Student: The target is the S subunit of a type I restriction enzyme from Mycoplasmatota, possibly just one domain: MKKVKLKDVLTEIIDFSSKAKYSGRSNITSERYIPTLSALSVHNNFIDYSKCYYVTLNEYKEMTSNRIPKIGDILLTKEAPVGRVAMLDKDNIAIGRRLWLLTGKENILDNNYLLYFLQWNKTQKLLKSISGGSTVKSVNINSFKNIEVNIHSYEEQIKIGHILSLIDKKINLNNKINDNLVY

The starting nanobody, numbered sequentially like the target, is: QVQLVETGGGLVQAGGSLRLSCAASGSTLSRYAMGWFRQAPGKEREFVATIIWSTGLTYYADSVKGRFTISRDNGKNMVYLQMHSLKPEDTAIYYCAAGHRYFLFREELYEYWGQGTQVTVSS

Modelled complex:
Amino acid sequence: MKKVKLKDVLTEIIDFSSKAKYSGRSNITSERYIPTLSALSVHNNFIDYSKCYYVTLNEYKEMTSNRIPKIGDILLTKEAPVGRVAMLDKDNIAIGRRLWLLTGKENILDNNYLLYFLQWNKTQKLLKSISGGSTVKSVNINSFKNIEVNIHSYEEQIKIGHILSLIDKKINLNNKINDNLVY
Amino acid sequence: QVQLVETGGGLVQAGGSLRLSCAASGSTLSRYAMGWFRQAPGKEREFVATIIWSTGLTYYADSVKGRFTISRDNGKNMVYLQMHSLKPEDTAIYYCAAGHRYFLFREELYEYWGQGTQVTVSS
């Protein structure tokens, strides 16, 4: 296990804001049918696609010209609110404003391990402490890059991440049962 | 590309045992979870067990835990499902599948599927 900076173990930190086409909610149409996530879409451990808006195929190609989001990529709300994090579970999705797309370097940082590191209470407190702005708090990118993470071997990260995902699956199942029994 | 072929299905009496085999060919398996799913007549297909190829970590549905064992043979690119204490409700077509290790229980994220093998448990 060694302590490293996020900038040294992430392949990318991508902010799509400069290429975002439409950030408001809209109904799907024959021309606008590509789902696009906003900060409202991202919750801890799940993505609410009912909170997405839609873009055209050409807008999607322009928004994703430098990087196509893939299943397994990590989405973090950098603002409004800071710190919600989920793993992308669909292809052909565009990413809108107020989100960072994160991916660990192959064979160095596992994305399940990264997901749970970002959800850890200590990391969440740190994210909020490095956030600034007078109206809407946003995570400072340079401070984020310098956040330290203790990494195990890649195989151990996979084991740790999957054990934690089993715990979350049981928690989410219990929450669904409780919601369905509200009567 | 991964190709999957199941063998070992058949008829067995309740309380009996059966071993299913899945031969995998094509691409390297190191990034995959290899799973078994089953579909009984008139029911939706359901998760049975999965193994993460690279680590050997296993996961089971509650209904089969303690009775079924999933394993792999790296050298032969084989996945096995050893079934003990079989019950009539275990009667189904059993499918071998390969999918994303991040989403072990999400059937729709398993990319490759075998043709299936019938298991019938008589009372």
């Amino acid at each position: 296990m060694k302590k490293v900076k996020l900038k040294d173990v992430l392949t990318e930190i991508i902010d799509f804001s400069s290429k975002a086409k439409y950030s408001g909610r809209s109904n799907i149409t024959s021309e606008r049918y590509i789902p696009t996530l906003s900060a409202l879409s991202v919750h801890n451990n799940f993505i609410d696609y009912s909170k997405c808006y839609y873009v055209t195929l050409n807008e999607y190609k322009e928004m994703t010209s430098n990087r196509i989001p893939k299943i397994g990529d990590i989405l973090l709300t950098k603002e409004a609110p800071v710190g919600r994090v989920a793993m992308l579970d669909k292809d052909n999705i565009a990413i809108g404003r107020r989100l960072w797309l994160l991916t660990g370097k192959e064979n160095i940082l596992d994305n399940n391990y990264l997901l749970y590191f970002l959800q850890w209470n200590k990391t969440q407190k740190l994210l909020k402490s490095i956030s600034g702005g007078s109206t809407v708090k946003s995570v400072n990118i340079n401070s984020f890059k310098n956040i330290e993470v203790n990494i195990h071997s890649y195989e151990e990260q996979i084991k740790i991440g999957h054990i934690l995902s089993l715990i979350d699956k049981k928690i989410n199942l219990n929450n669904k049962i409780n919601d369905n029994l509200v009567y | 590309q991964v190709q999957l072929v199941e063998t070992g299905g058949g008829l067995v009496q309740a309380g009996g045992s059966l071993r299913l085999s899945c031969a995998a060919s094509g691409s390297t398996l190191s990034r995959y979870a290899m799973g078994w799913f089953r579909q009984a007549p008139g029911k939706e297909r359901e998760f049975v067990a999965t193994i993460i190829w690279s680590t050997g970590l296993t996961y089971y549905a509650d209904s089969v835990k303690g009775r079924f064992t999933i394993s792999r043979d790296n050298g032969k690119n084989m996945v096995y499902l050893q079934m003990h204490s079989l019950k009539p409700e275990d009667t189904a077509i059993y499918y071998c599948a390969a999918g994303h290790r991040y989403f072990l229980f999400r059937e729709e994220l398993y990319e490759y599927w075998g043709q299936g093998t019938q298991v019938t448990v008589s009372s």

Tutor: Every structure and every verdict on binding here is computed rather than measured.

Student: Is Thr55→Ile + Phe105→Pro + Arg106→Tyr expected to keep, gain or lose binding?

Tutor: Likely to lose a great deal. Originally, Thr55 lies against target Ile158 and Lys159, Phe105 against target Leu166 and Lys169, and Arg106 forms a salt bridge with target Asp89. The variant has no reliable pose, so its contacts cannot explain the loss.

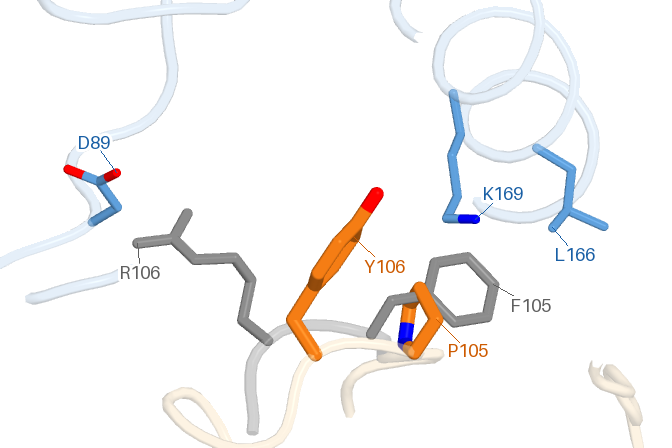
Arg106→Tyr and Phe105→Pro are overlaid on the earlier pose near target Asp89, Leu166 and Lys169, with old side chains gray, new ones orange and target residues blue. Dashes in these pictures mark polar contacts in a single prediction; some don't hold up in repeat predictions, and the text doesn't count them.

Student: Would skipping Ser54→Ile + Glu111→Arg mean missing a better binder?

Tutor: Yes, it is predicted to bind better and becomes the incumbent. In CDR2, Ser54 only grazes the target, whereas isoleucine rests on its helical Tyr154, Glu155 and Ile158. In CDR3, Glu111 has no lasting contact, but arginine pairs with target Asp91. Added packing, complementary charge or both could be responsible.

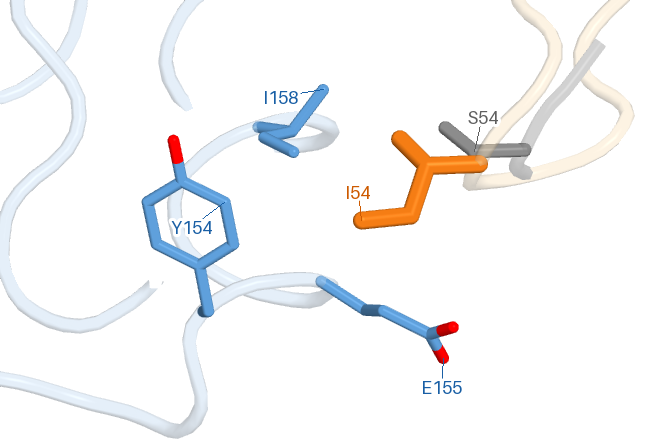
Ser54→Ile is shown with target Tyr154, Glu155 and Ile158.

Student: What's the verdict on Tyr59→Arg + Tyr102→Phe + Leu109→Gly?

Tutor: Unfavourable, with much weaker predicted binding. Phe102 keeps most of the ring's packing but, without the hydroxyl, loses hydrogen bonds to target Asp110 and the backbone of target Asn111. Arg59 trades target Leu166 for His162, and Gly109 gives up a faint contact. The lost hydrogen bonds are plausible culprits, though no mutation is isolated.

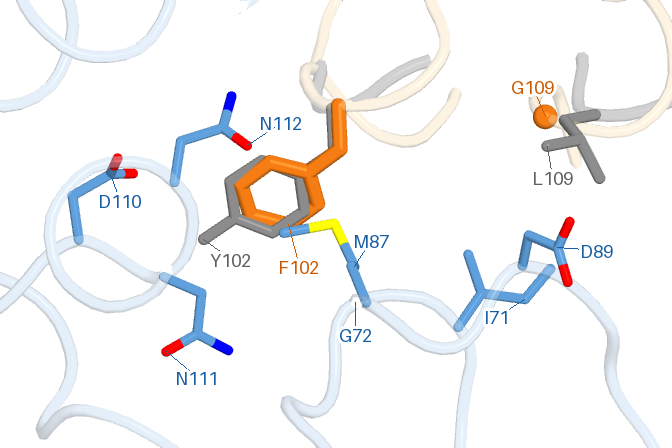
Tyr102→Phe and Leu109→Gly appear with target Ile71, Met87, Asp89, Asp110 and Asn111.

Student: Up, down or flat after Tyr59→Val + Arg101→Glu?

Tutor: Down, in the prediction. Val59 still reaches target Leu166. Arg101 has a salt bridge to target Asp110, hydrogen bonds to target Tyr154 and His162, and packing on target Ile158. Glutamate loses these and puts a negative charge near that aspartate, which probably repels it.

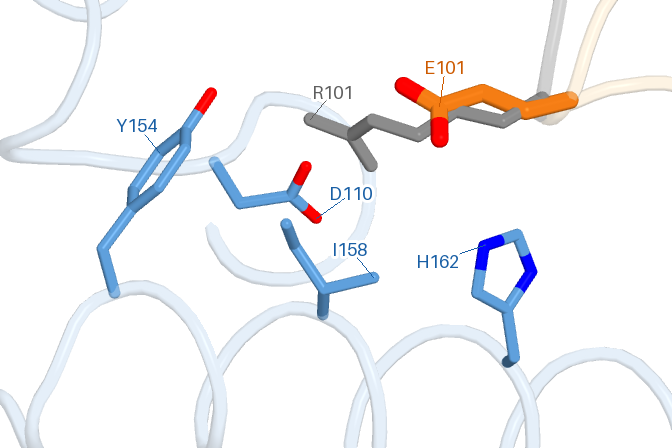
Arg101→Glu is shown with target Asp110, Tyr154, Ile158 and His162.

Student: Would Thr55→Val make a stronger or weaker binder?

Tutor: Stronger, as modelled, making it the new incumbent. Both residues touch target Glu155, Ile158 and Lys159. Valine swaps a hydroxyl for a methyl group, which presumably suits the isoleucine and the nonpolar stems of those charged side chains.

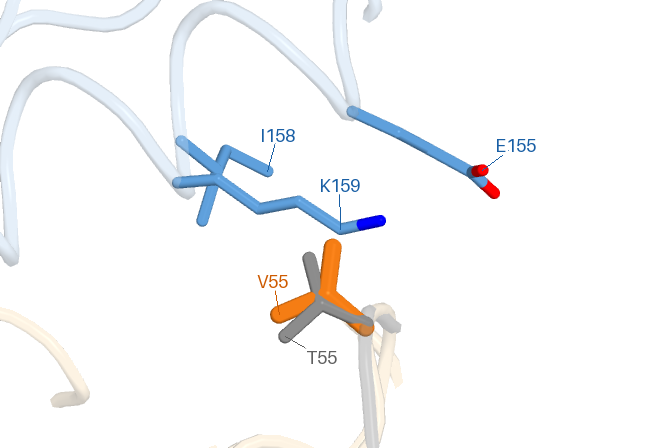
Thr55→Val is drawn beside target Glu155, Ile158 and Lys159.

Student: How is binding expected to respond to Arg101→His + Tyr102→Gln?

Tutor: It likely falls. His101 replaces the salt bridge to target Asp110 with a hydrogen bond and loses target Tyr154. Gln102 retains only target Met87 and Asn112, giving up tyrosine's hydrogen bonds and its packing on target Gly72, Asp110 and Asn111. Glutamine may fill this site poorly, though histidine could contribute.

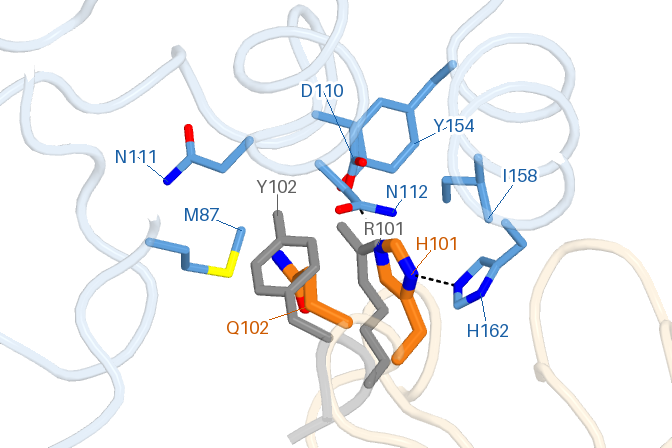
Tyr102→Gln and Arg101→His appear with target Met87, Asp110, Asn111, Tyr154 and His162.

Student: Would I miss a better binder by dropping Tyr102→Asp + Phe105→Pro + Leu109→Met?

Tutor: No, predicted binding declines. Asp102 loses tyrosine's hydrogen bonds and brings like charge near target Asp110, while Pro105 lets go of target Leu166 and Lys169. Met109 gains contact with target Asp89, but apparently that cannot compensate.

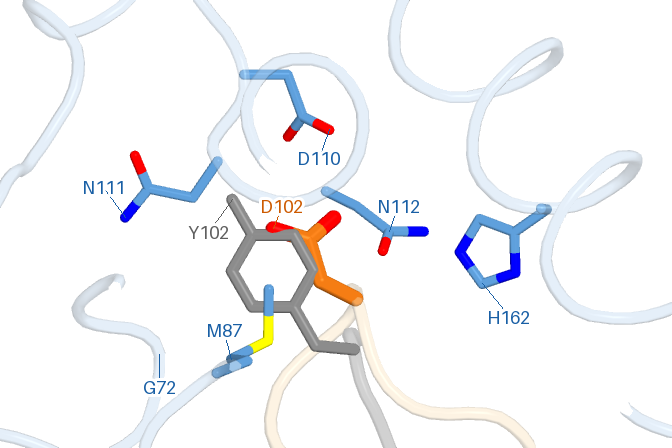
Tyr102→Asp is shown with target Gly72, Met87, Asp110, Asn111 and Asn112.

Student: And the verdict on Arg101→Leu?

Tutor: Neutral: computed binding is about unchanged, so the incumbent stays. Leucine loses all of arginine's side-chain contacts, keeping only the backbone hydrogen bond to target His162. The salt bridge therefore seems dispensable, perhaps because it barely repays the cost of stripping water from the charges.

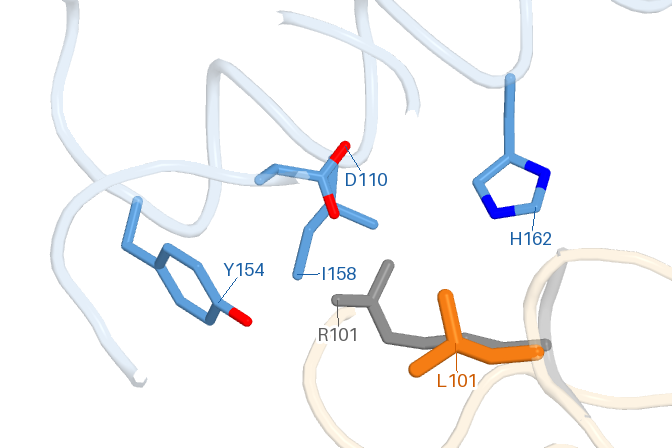
Arg101→Leu is drawn with target Asp110, Tyr154, Ile158 and His162.

Student: Up, down or flat for Arg31→Lys + Phe105→Leu?

Tutor: Predicted flat, and not carried forward. Lys31, in CDR1, loses a marginal contact with target Glu106. Leu105 only brushes target Leu166 and Lys169, where phenylalanine sits more closely. That ring may therefore contribute little.

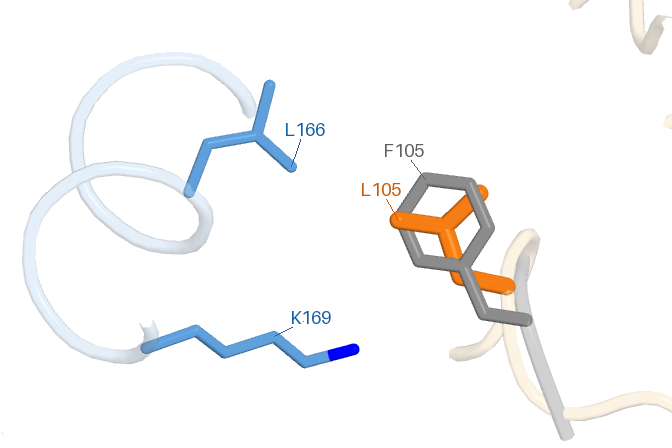
Phe105→Leu is shown beside target Leu166 and Lys169.

Student: Stronger or weaker with Ile52→Phe + Ile54→His + Arg101→His?

Tutor: Far weaker, by prediction. Position 52 shifts from target His162 to Ile158, and His54 loses isoleucine's hold on target Tyr154 and Ile158. His101 keeps just a hydrogen bond to target Asp110, while the binder's Tyr102 loses its own. Together, these rings may fit badly along the target helix.

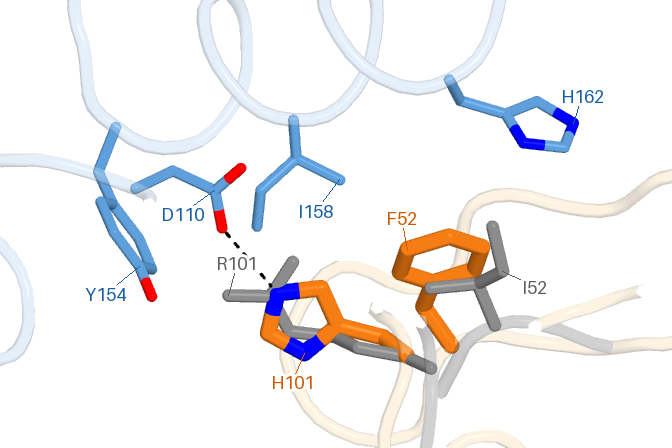
Arg101→His and Ile52→Phe appear with target Asp110, Tyr154, Ile158 and His162.

Student: Should Arg101→Met + Leu104→Pro + Glu108→Asp keep, gain or lose binding?

Tutor: It likely gains, and becomes the incumbent. Met101 sheds the salt bridge but keeps packing on target Ile158 and the backbone bond to target His162. The binder's Arg31 now hydrogen-bonds to target Tyr154 in Arg101's place. Pro104 touches target His162 as leucine does and might stiffen CDR3, while neither acid at 108 makes steady contact. The credit cannot be divided.

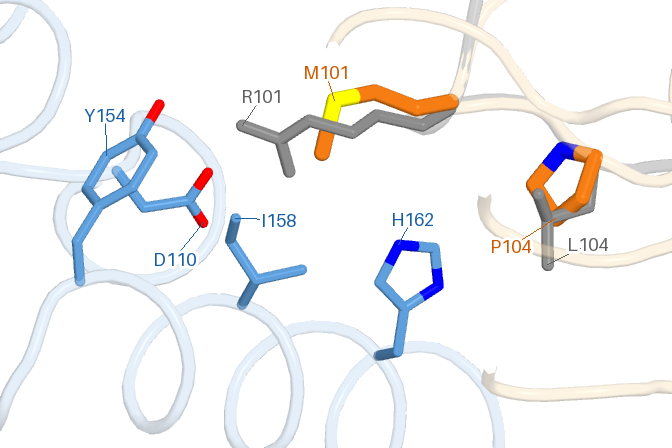
Arg101→Met and Leu104→Pro are shown with target Asp110, Tyr154, Ile158 and His162.

Student: If I leave out Phe103→Gln, do I miss a better binder?

Tutor: No, predicted binding drops sharply. Phe103 lies across target Ile71, Met87 and Asp89, while glutamine merely skims the last two. This lone mutation suggests that the largely hydrophobic patch needs a broad nonpolar partner.

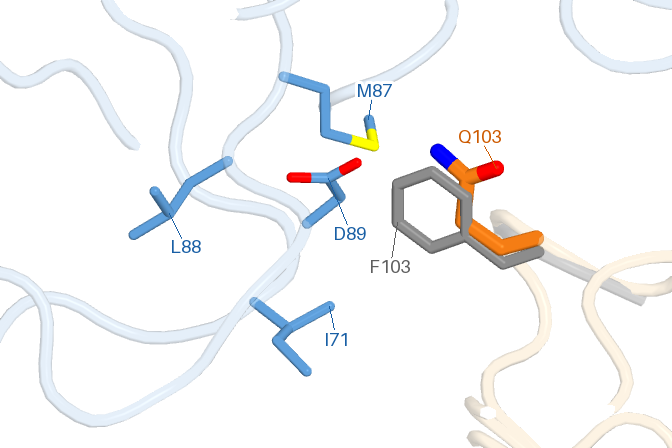
Phe103→Gln is drawn with target Ile71, Met87, Leu88 and Asp89.

Student: What's the verdict on Ser30→Asn?

Tutor: Neutral in the model, so the incumbent stands. Neither side chain at this CDR1 position steadily touches the target.

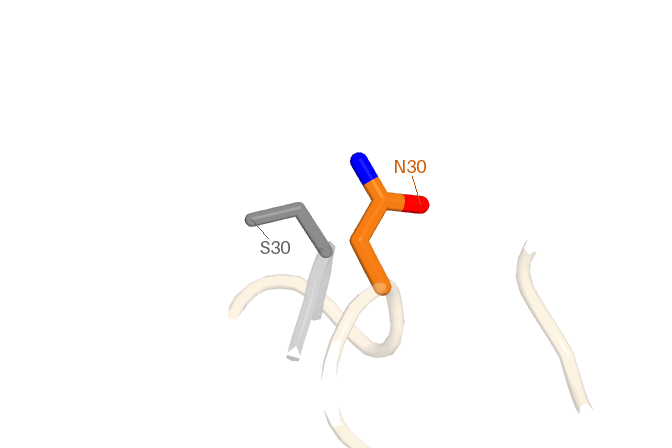
Ser30→Asn is shown with no target residue near enough to draw.

Student: Up, down or flat after Arg111→Lys?

Tutor: Flat, as computed, and arginine stays. Lysine preserves the salt bridge to target Asp91, so either positive side chain seems to serve.

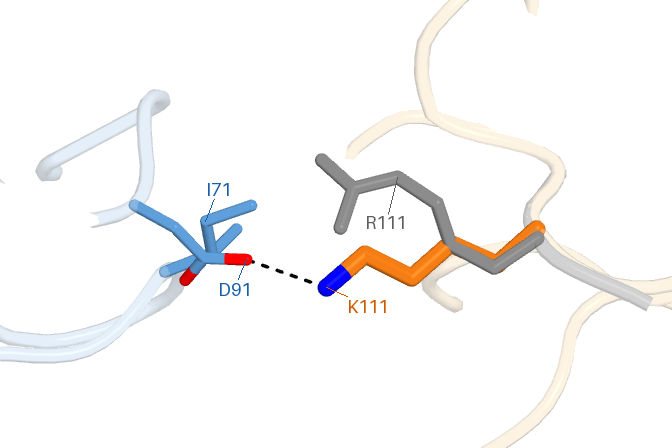
Arg111→Lys appears with target Ile71 and Asp91.

Student: Would you call Leu109→Phe stronger or weaker?

Tutor: Weaker, according to the prediction. Phenylalanine packs against target Ile71 and Asp89, which leucine hardly reaches, but the binder's Arg106 and Arg111 lose their salt bridges to target Asp89 and Asp91. The bulkier ring may crowd those pairs apart.

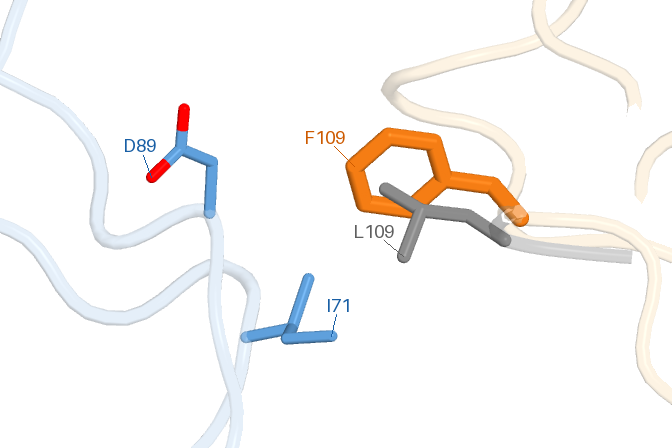
Leu109→Phe is shown beside target Ile71 and Asp89.

Student: Which design is best overall?

Tutor: The one carrying Ser54→Ile + Thr55→Val + Arg101→Met + Leu104→Pro + Glu108→Asp + Glu111→Arg. It has a confidently modelled interface and far better predicted binding than the start: QVQLVETGGGLVQAGGSLRLSCAASGSTLSRYAMGWFRQAPGKEREFVATIIWIVGLTYYADSVKGRFTISRDNGKNMVYLQMHSLKPEDTAIYYCAAGHMYFPFREDLYRYWGQGTQVTVSS

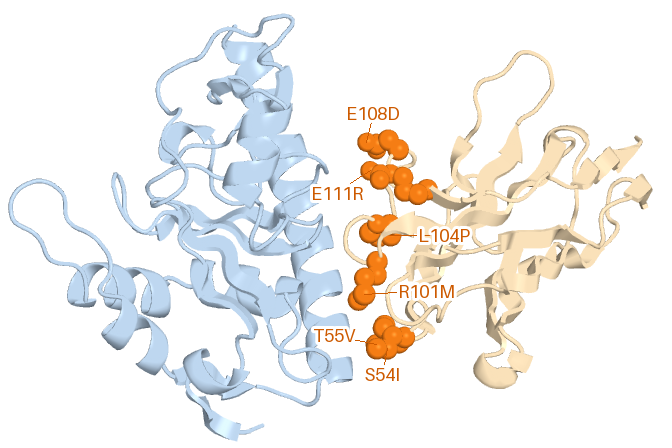
The whole final complex shows the target in pale blue and the binder in pale orange, with mutated side chains as orange spheres.

Student: What does this target want from a binder?

Tutor: The predictions favor an aromatic pair in CDR3: Phe103 over target Ile71 and Met87, and Tyr102 hydrogen-bonding to target Asp110 and Asn111. Phe103 has the cleaner evidence, since Tyr102 never changes alone. Along the target helix around Ile158 and His162, they favor aliphatic side chains at binder positions 52, 54 and 55, with methionine suitable at 101 and proline at 104. Positive charges at binder positions 106 and 111 complement target Asp89 and Asp91.

They disfavor a polar replacement for Phe103 and extra bulk at 109. Less certainly, because these mutations come in combinations, they argue against acids near target Asp110, rings at 52 and 54, and proline at 105.